Antibody variants against a CENP-V/GFA domain-containing protein

The target is a CENP-V/GFA domain-containing protein, or possibly one domain of it. The site is a surface of strands and loops that mixes hydrophobic side chains, lysines and exposed backbone. The binder is an antibody Fv, followed here through a ranked series of variants. Every structure and binding outcome is a prediction, with no experimental measurement behind it.

Target sequence: MEYKGSCHCGKISFVAQGELTEALSCNCSICQRKGSLLWFLPTDQVDISVQENALASYQFNKHVIDHHFCNTCGIHPYATGIDAKGKQMYAINIRCIDDLDLESIKINHFDGRSV

Starting design: VH: EVQLVQSGAEVKKPGSSVKVSCKASGYTFTDYLMSWVRQAPGQGLEWMGVIYLKKDYINYAQKFQGRVTITADESTSTAYMELSSLRSEDTAVYYCARLQPPDEDEPPYWGQGTLVTVSS VL: NFMLTQPHSVSESPGKTVTISCTRSSGSITIVDVQWYQQRPGSAPTTVIYENNKRPSGVPDRFSGSIDSSSNSASLTISGLKTEDEADYYCQSALPFPAYFVFGGGTKLTVL

In silico complex, binder last:
């Protein structure tokens, strides 16, 4: 299944391929502030497009996760990091997916305060 | 054949540091994550942290943040774990482990363990 | 973080079947593979199941692993129990990312 999304101004957009039935709600310090709902995908299932050098990144706590956001509108469409197998993974913020019925998505709550 | 061979047992005084080594063979050392796991007497397995040289990645369990340092030497295929400010509660067997390889047909492998005893 | 909860102990007679559960407290059990380790007294852990249901070479086919999405749990099943199966068993999983590993509390298997 193909899903398209973007930041609010459209300068950062993505196309993601996969099955979207569940997402993660994390309560770590940055996720609590962002309100992101996360869908994890490998690199070969995500295509990111960036206009006008709008992509910025934020890292903290030993820089194990890169949080990507639009420097124009401030929306965080995705994050990246290394999974347990050493593969780079995307965490797609499903709140940025066009026309998604969020009530159809199971939300799993996760205590991320130690990551 | 994958092998993880650890350094020998150590006896340490409180407040000192210990550095345990884990020499890997039988695979491309930089392509796999290497974890450190400890087990206090009569207790379960406790993950301490991981290193992955291919992506310049290191992560630690929060409990050990600030006291543990994990390093590796690609040229000798050897991982190291150093634990500082030792206390009697740090008495444990310390394992290196390849907990999750990138290839789906390769199981986790464990080192033989290194007993570290912290006593006055 | 999440927890993996195992029964503290299980027991069963030789020749019978035992199942050891491993329940994940948050996030789906299916999002990251589960490994199972056997540890005999005085020995390092060894892998009996990896990637949910695969056996390393040399592990008897009486060891099997499974996942149950509805109970958010993994299971290790040992059929045809032998006295040498008496050991501690640990499940292990991880975060989807970043790489961060979690062990279950362990289960002592007694073969009566």
């Amino acid at each position: 299944m193909e899903y398209k999304g973007s930041c609010h101004c459209g300068k950062i957009s993505f196309v993601a391929q996969g099955e979207l039935t569940e997402a993660l709600s994390c309560n770590c310090s940055i996720c609590q502030r962002k309100g992101s709902l996360l869908w994890f995908l490998p690199t070969d299932q995500v295509d990111i497009s960036v206009q006008e050098n709008a992509l910025a990144s934020y890292q903290f706590n030993k820089h194990v996760i890169d949080h990507h956001f639009c420097n124009t509108c401030g929306i965080h469409p995705y994050a990246t990091g290394i999974d347990a197998k050493g593969k780079q993974m995307y965490a797609i913020n499903i709140r940025c997916i066009d026309d998604l019925d969020l009530e159809s998505i199971k939300i799993n709550h996760f205590d991320g305060r130690s990551v | 054949e994958v092998q993880l061979v650890q350094s020998g047992a150590e006896v340490k005084k409180p407040g000192s540091s210990v550095k345990v080594s884990c020499k890997a063979s039988g695979y491309t050392f930089t392509d796999y994550l290497m974890s450190w796991v400890r087990q206090a007497p009569g207790q379960g397995l406790e993950w301490m942290g991981v290193i992955y040289l291919k992506k310049d990645y290191i992560n630690y369990a929060q409990k050990f943040q600030g006291r543990v340092t994990i390093t590796a030497d690609e040229s000798t295929s050897t991982a190291y774990m150093e634990l500082s400010s030792l206390r009697s509660e740090d008495t444990a067997v310390y394992y290196c482990a390849r907990l999750q390889p990138p290839d789906e047909d390769e199981p986790p492998y464990w080192g033989q363990g290194t007993l570290v005893t912290v006593s006055s | 973080n999440f927890m993996l909860t195992q029964p503290h102990s299980v027991s069963e007679s030789p020749g019978k079947t035992v199942t050891i559960s491993c329940t994940r407290s948050s996030g789906s059990i299916t999002i990251v593979d589960v490994q199972w380790y056997q540890q005999r007294p005085g020995s390092a852990p060894t892998t009996v199941i990896y990637e949910n249901n695969k056996r390393p070479s040399g592990v008897p086919d009486r060891f099997s692993g499974s996942i149950d999405s509805s109970s958010n749990s993994a299971s290790l099943t040992i059929s045809g129990l032998k006295t040498e199966d008496e050991a501690d068993y640990y499940c292990q999983s991880a975060l989807p990312f970043p790489a961060y590993f979690v062990f279950g509390g362990g289960t002592k298997l007694t073969v009566l």

Numbering is sequential along each chain, without an antibody scheme. At the start, light-chain CDR3 lies across target Phe40, Val64, Ile65 and the strand around Ile82, and extends to target Phe110 and Val115. Heavy-chain CDR2 also meets target Val64 and Ile82, while light-chain Asp33 forms a salt bridge with target Lys85. Each design is made from, and compared with, the working design, meaning the highest ranked so far.

Heavy-chain Y52N makes the modelled interaction weaker. In CDR2, Tyr52 rests against target Ile82 and Gly86, whereas the shorter, polar asparagine only grazes Gly86. Uncovering the hydrophobic Ile82 is a plausible cost, and new contacts elsewhere, including heavy-chain Leu33 against target Gly86, apparently do not repay it here. The tyrosine stays.

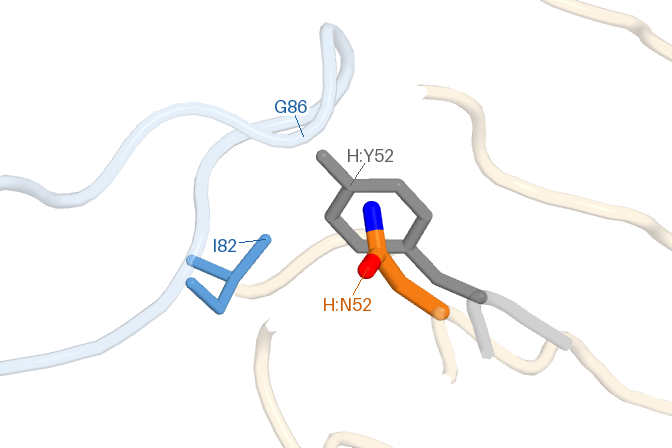
Heavy-chain Y52N, with the old side chain in gray, the new one in orange, and target Ile82 and Gly86 in blue. The close-ups each come from a single predicted structure, whose polar contacts are dashed; the text follows the consensus of the predictions, so the two can differ.

Heavy-chain Y57F, in the same loop, leaves computed binding about level. Phenylalanine keeps the ring against target Val64 and Ile82 and also reaches His63. This suggests that the tyrosine hydroxyl contributes little, and the mutation is not carried forward.

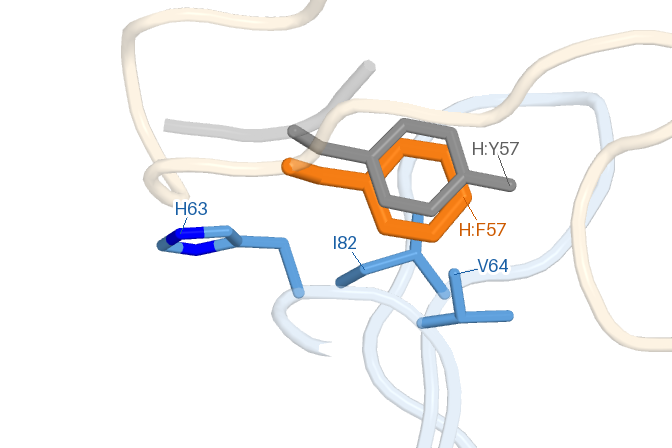
Heavy-chain Y57F beside target His63, Val64 and Ile82.

Heavy-chain L33Q+K55W gives a predicted loss. Leu33 in CDR1 lightly brushes the target from Asp83 to Gly86, and glutamine holds no steady contact there. In CDR2, Trp55 keeps the lysine's contact with target Ile82, adds Gln88 and hydrogen-bonds to the Gly86 backbone. Farther away, light-chain Asn1 loses its hydrogen bond to target Ser114. The tryptophan looks attractive locally, but the two mutations cannot be judged separately, and both are dropped.

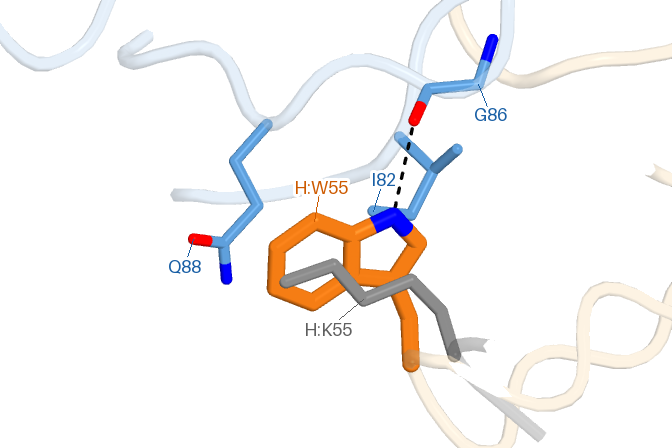
Heavy-chain K55W with target Ile82, Gly86 and Gln88.

Light-chain P96A is predicted to be harmless. Proline and alanine both lean on target Phe40 from this CDR3 position, so a small nonpolar group seems sufficient, even without proline's restraint on the backbone. With no clear advantage to alanine, the working design keeps proline.

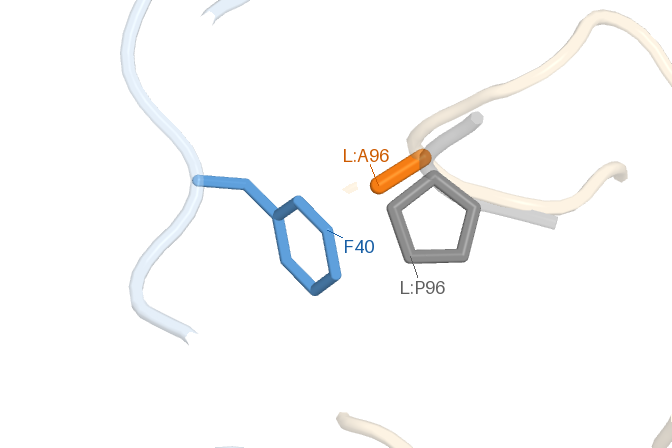
Light-chain P96A next to target Phe40.

With light-chain F97R, computed binding goes down sharply. Phe97 in CDR3 occupies a largely hydrophobic pocket formed by target Phe40, Ile65, Ala79, Thr80, Gly81, Asp83, Met89 and Ala91. The arginine variant cannot be placed reliably on the target, so its contacts are unknown. The cost of burying a charged group in such surroundings is the likely problem, and the mutation is set aside.

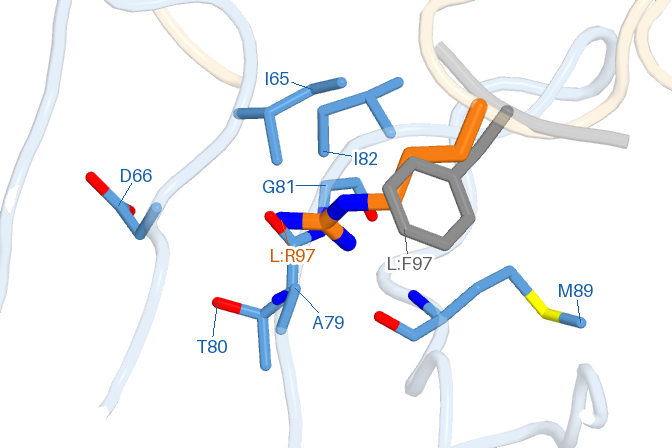
Light-chain F97R, laid onto the earlier design's pose, with target Ile65, Asp66, Ala79, Thr80, Gly81, Ile82 and Met89.

With light-chain F97L, computed binding goes up. Leucine retains target Phe40, Ile65, Gly81 and Met89 and adds Ile82, while giving up Ala79, Thr80, Asp83 and Ala91. The backbone of heavy-chain Tyr60 also gains a hydrogen bond to target Lys62. A smaller aliphatic side chain may sit more comfortably in this pocket than a ring, despite touching less of it. This becomes the working design.

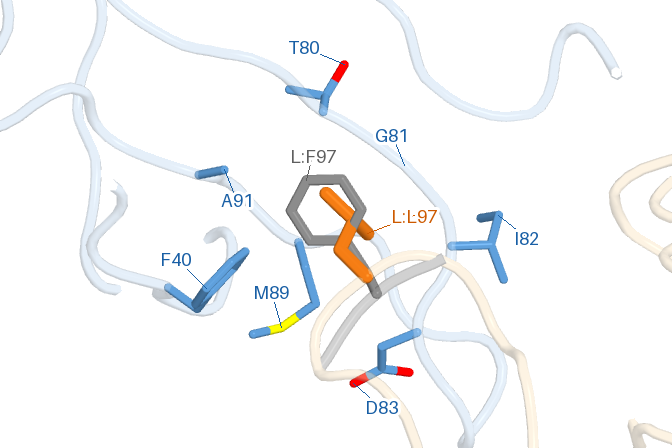
Light-chain F97L among target Phe40, Thr80, Gly81, Ile82, Asp83, Met89 and Ala91.

Heavy-chain E104K + light-chain L97Y ranks lower. Glu104 in heavy-chain CDR3 only skims target Lys85, and lysine makes no lasting contact while bringing a like charge nearby. Tyrosine returns a ring to the pocket and hydrogen-bonds to the backbone of target Thr80 and Gly81, but loses Ile82. Either the charge reversal or the bulkier, more polar pocket residue could be responsible, and neither is kept.

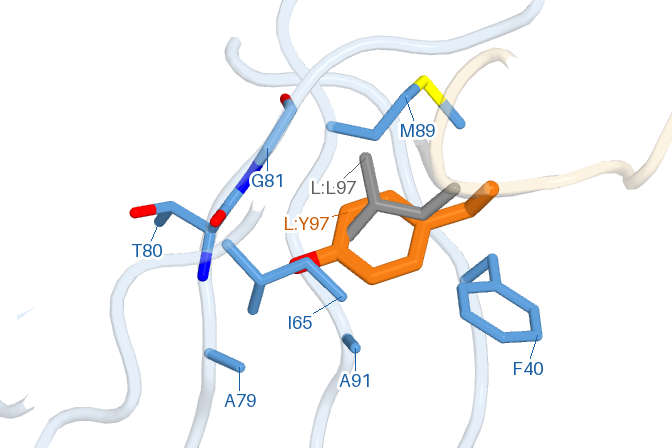
Light-chain L97Y with target Phe40, Ile65, Ala79, Thr80, Gly81, Met89 and Ala91.

Light-chain L95A gives a predicted gain. Leucine at this CDR3 position touches target Phe110 and Val115, and alanine keeps only Val115. Around it, light-chain Ser26 gains a hydrogen bond to the target Asp111 backbone, while light-chain Asn1 changes its hydrogen bonding to Asp111 and settles against target Ser114. Removing bulk may let these neighbours fit better along the target's C-terminal stretch. Ala95 joins the working design.

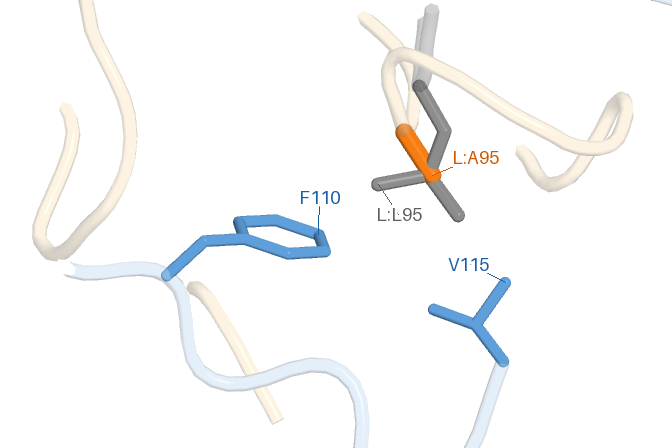
Light-chain L95A beside target Phe110 and Val115.

The modelled interaction gets weaker with light-chain S26V, in CDR1. Valine still meets target Phe110, as serine does, but has no hydroxyl to bond with the Asp111 backbone. Light-chain Asn1 also loses its own hydrogen bond to target Asp111. A polar link seems to be worth more here than added hydrophobic surface, and serine remains.

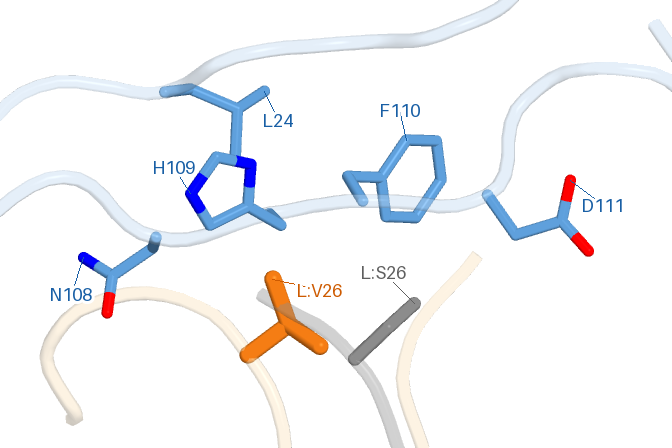
Light-chain S26V with target Leu24, Asn108, His109, Phe110 and Asp111.

Next door, light-chain G27L ranks about the same. Glycine makes a backbone-to-backbone hydrogen bond with target His109. Leucine instead bonds through its backbone to target Asn108 and lies against Phe40 and Asn108. Light-chain Ser28 gains a backbone hydrogen bond to target Glu22, while light-chain Asn1 loses its bond to target Asp111. It looks like an even exchange, and the working design retains glycine.

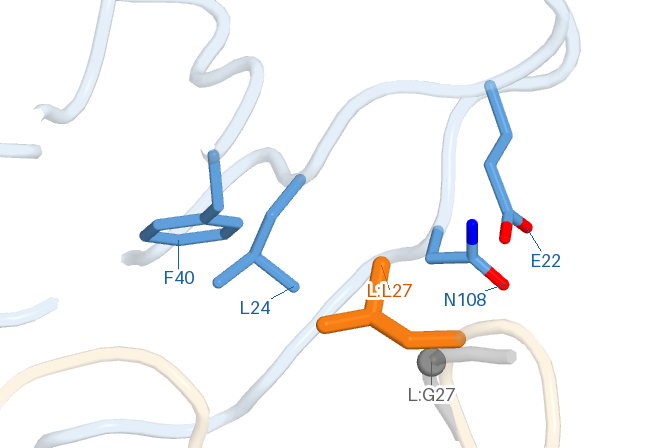
Light-chain G27L, with the old binder laid onto the new pose, near target Glu22, Leu24, Phe40 and Asn108.

Heavy-chain N59E+P102E produces a large predicted loss. In CDR2, Asn59 hydrogen-bonds to target Lys62, whereas glutamate bonds to His63. In CDR3, Pro102 has only a glancing contact with target Lys85, and glutamate pairs with it backbone to backbone and touches Lys87. Meanwhile heavy-chain Tyr52, Tyr60 and Gln62 lose their contacts with target Ile82, Lys62 and Ser114, respectively. Disturbance in and just beyond CDR2 may explain the result, though the pair does not isolate a cause. Both mutations are discarded.

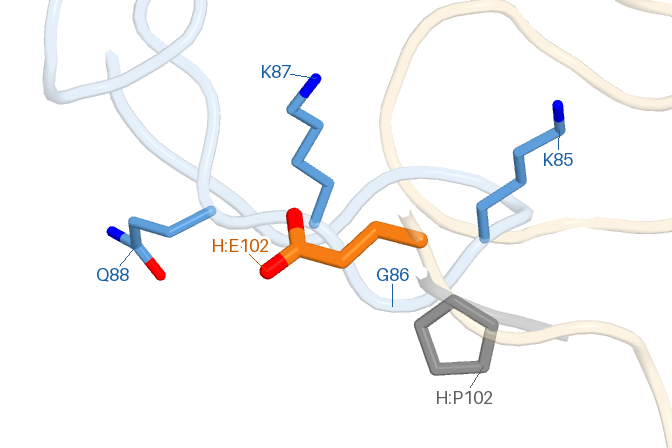
Heavy-chain P102E with target Lys85, Gly86, Lys87 and Gln88.

Heavy-chain Y52S+P102E leaves the modelled interaction essentially unchanged. Serine gives up the tyrosine's contacts with target Ile82 and Gly86, but heavy-chain Glu102 and Leu33 now touch Gly86, and heavy-chain Lys55 hydrogen-bonds to its backbone. These contacts may offset the missing ring, which would account for the contrast with Y52N. Glu102 is tolerated in this setting, so suspicion for the preceding loss falls on N59E or on that particular combination. The working design stays as it is.

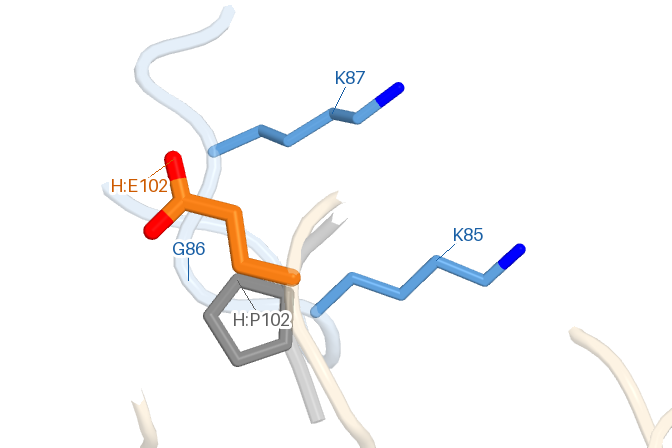
Heavy-chain P102E with target Lys85, Gly86 and Lys87.

Light-chain L97F, which restores the starting residue, is predicted to be harmful. The ring regains target Ala79, Thr80 and Ala91 but loses the contacts that leucine now makes with Ile82 and Asp83. The preference for leucine thus holds with either leucine or alanine at light-chain position 95, and the reversal is not adopted.

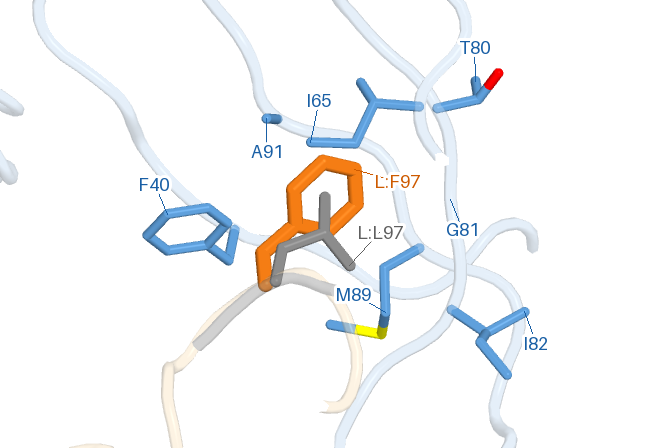
Light-chain L97F among target Phe40, Ile65, Thr80, Gly81, Ile82, Met89 and Ala91.

Light-chain I31L+L97I makes the modelled interaction stronger. Ile31 in CDR1 has no consistent contact at this stage, and leucine just reaches target Leu24. Ile97 touches the same target residues as leucine: Phe40, Ile65, Gly81, Ile82, Asp83 and Met89. Both mutations move a branch point without changing size, so a finer steric fit is possible, but the contacts do not explain the gain or show which mutation supplies it. Both enter the working design.

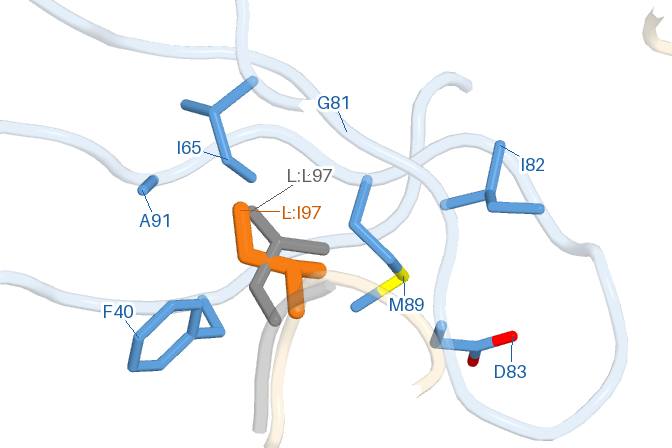
Light-chain L97I with target Phe40, Ile65, Gly81, Ile82, Asp83, Met89 and Ala91.

Light-chain L31V+P98W ranks far lower. Valine loses the faint contact with target Leu24. In CDR3, Trp98 keeps proline's contacts with target Val64, Ile65 and Val115, and adds Phe110 and a backbone-to-backbone hydrogen bond with Ile82. However, heavy-chain Tyr60 and light-chain Asn1 lose their earlier bonds to target Lys62 and Asp111, although Asn1 bonds to the Asp111 backbone instead. A large indole in place of proline may strain the loop's fit, but valine's share is unknown. Neither is retained.

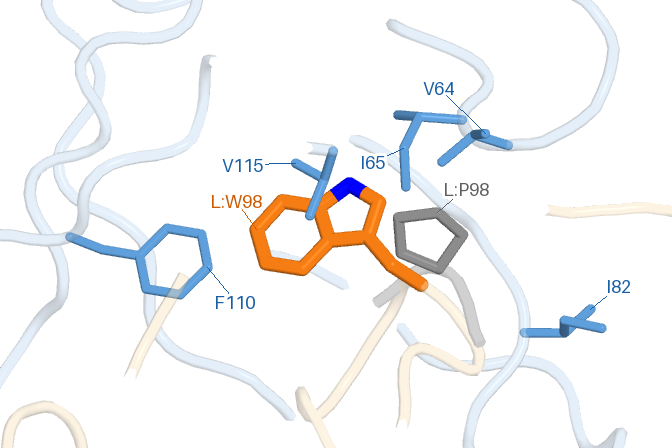
Light-chain P98W beside target Val64, Ile65, Ile82, Phe110 and Val115.

Computed binding goes down steeply with light-chain S26I. Like valine, isoleucine keeps target Phe110 and loses the hydrogen bond to the Asp111 backbone. This time the backbone bond between light-chain Gly27 and target His109 disappears too. Both results suggest that a branched hydrophobic residue fits poorly against this strand, so serine stays.

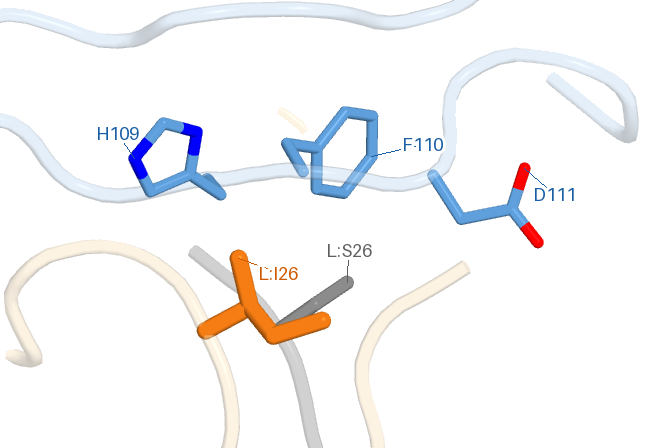
Light-chain S26I with target His109, Phe110 and Asp111.

Light-chain Y100V is predicted to be very harmful. Tyr100 in CDR3 lies against target Ser114 and Val115, and the shorter valine maintains neither contact. Light-chain Ala95 also loses target Val115, and light-chain Asn1 loses its hold on target Asp111 and Ser114. The tyrosine probably steadies the target's C-terminal tail against these neighbours, and it is kept.

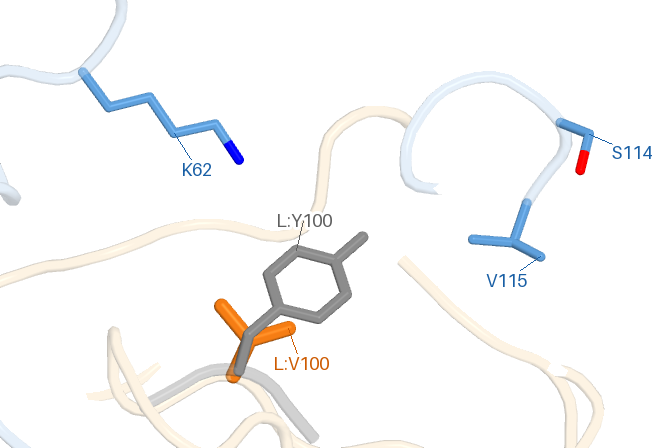
Light-chain Y100V with target Lys62, Ser114 and Val115.

The best design overall carries light-chain I31L+L95A+F97I relative to the start, with the heavy chain unchanged. It ranks far higher than the starting design, and its interface is predicted with confidence.

Final design: VH: EVQLVQSGAEVKKPGSSVKVSCKASGYTFTDYLMSWVRQAPGQGLEWMGVIYLKKDYINYAQKFQGRVTITADESTSTAYMELSSLRSEDTAVYYCARLQPPDEDEPPYWGQGTLVTVSS VL: NFMLTQPHSVSESPGKTVTISCTRSSGSITLVDVQWYQQRPGSAPTTVIYENNKRPSGVPDRFSGSIDSSSNSASLTISGLKTEDEADYYCQSAAPIPAYFVFGGGTKLTVL

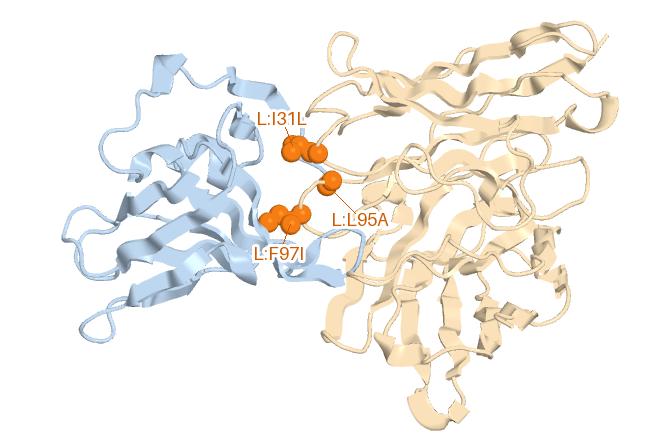
The whole final complex, with the target in pale blue, the binder in pale orange and the side chains that differ from the start as orange spheres.

The predictions favor an interface centred on light-chain CDR3. Its position 97 does best with a medium-sized aliphatic residue, leucine or isoleucine, in the pocket lined by target Phe40, Ile65 and Met89. Phenylalanine ranks below leucine there, and arginine far below phenylalanine. In the same loop, the models favor alanine over leucine at 95, accept proline or alanine at 96, and strongly prefer tyrosine to valine at 100. Light-chain Pro98 covers target Val64, Ile65 and Val115, while light-chain Ala99 pairs with the target Ile82 backbone.

Around that centre, the predictions favor a small hydrogen-bonding serine at light-chain position 26, facing the target Asp111 backbone. In the final model, light-chain Asp33 and Glu51 form salt bridges with target Lys85, though neither is varied here. Heavy-chain aromatics cover target Val64 and Ile82: position 57 accepts tyrosine or phenylalanine, and the ring at 52 seems worth keeping unless other contacts compensate.

The models argue against positive charge in the pocket, branched hydrophobic residues at light-chain 26 and a short side chain at light-chain 100. Tryptophan at light-chain 98 and glutamate at heavy-chain 59 also deserve caution, although each appears only alongside another mutation. At this site, predicted binding appears to depend more on how well a side chain and its neighbours fit than on how much of the target it touches.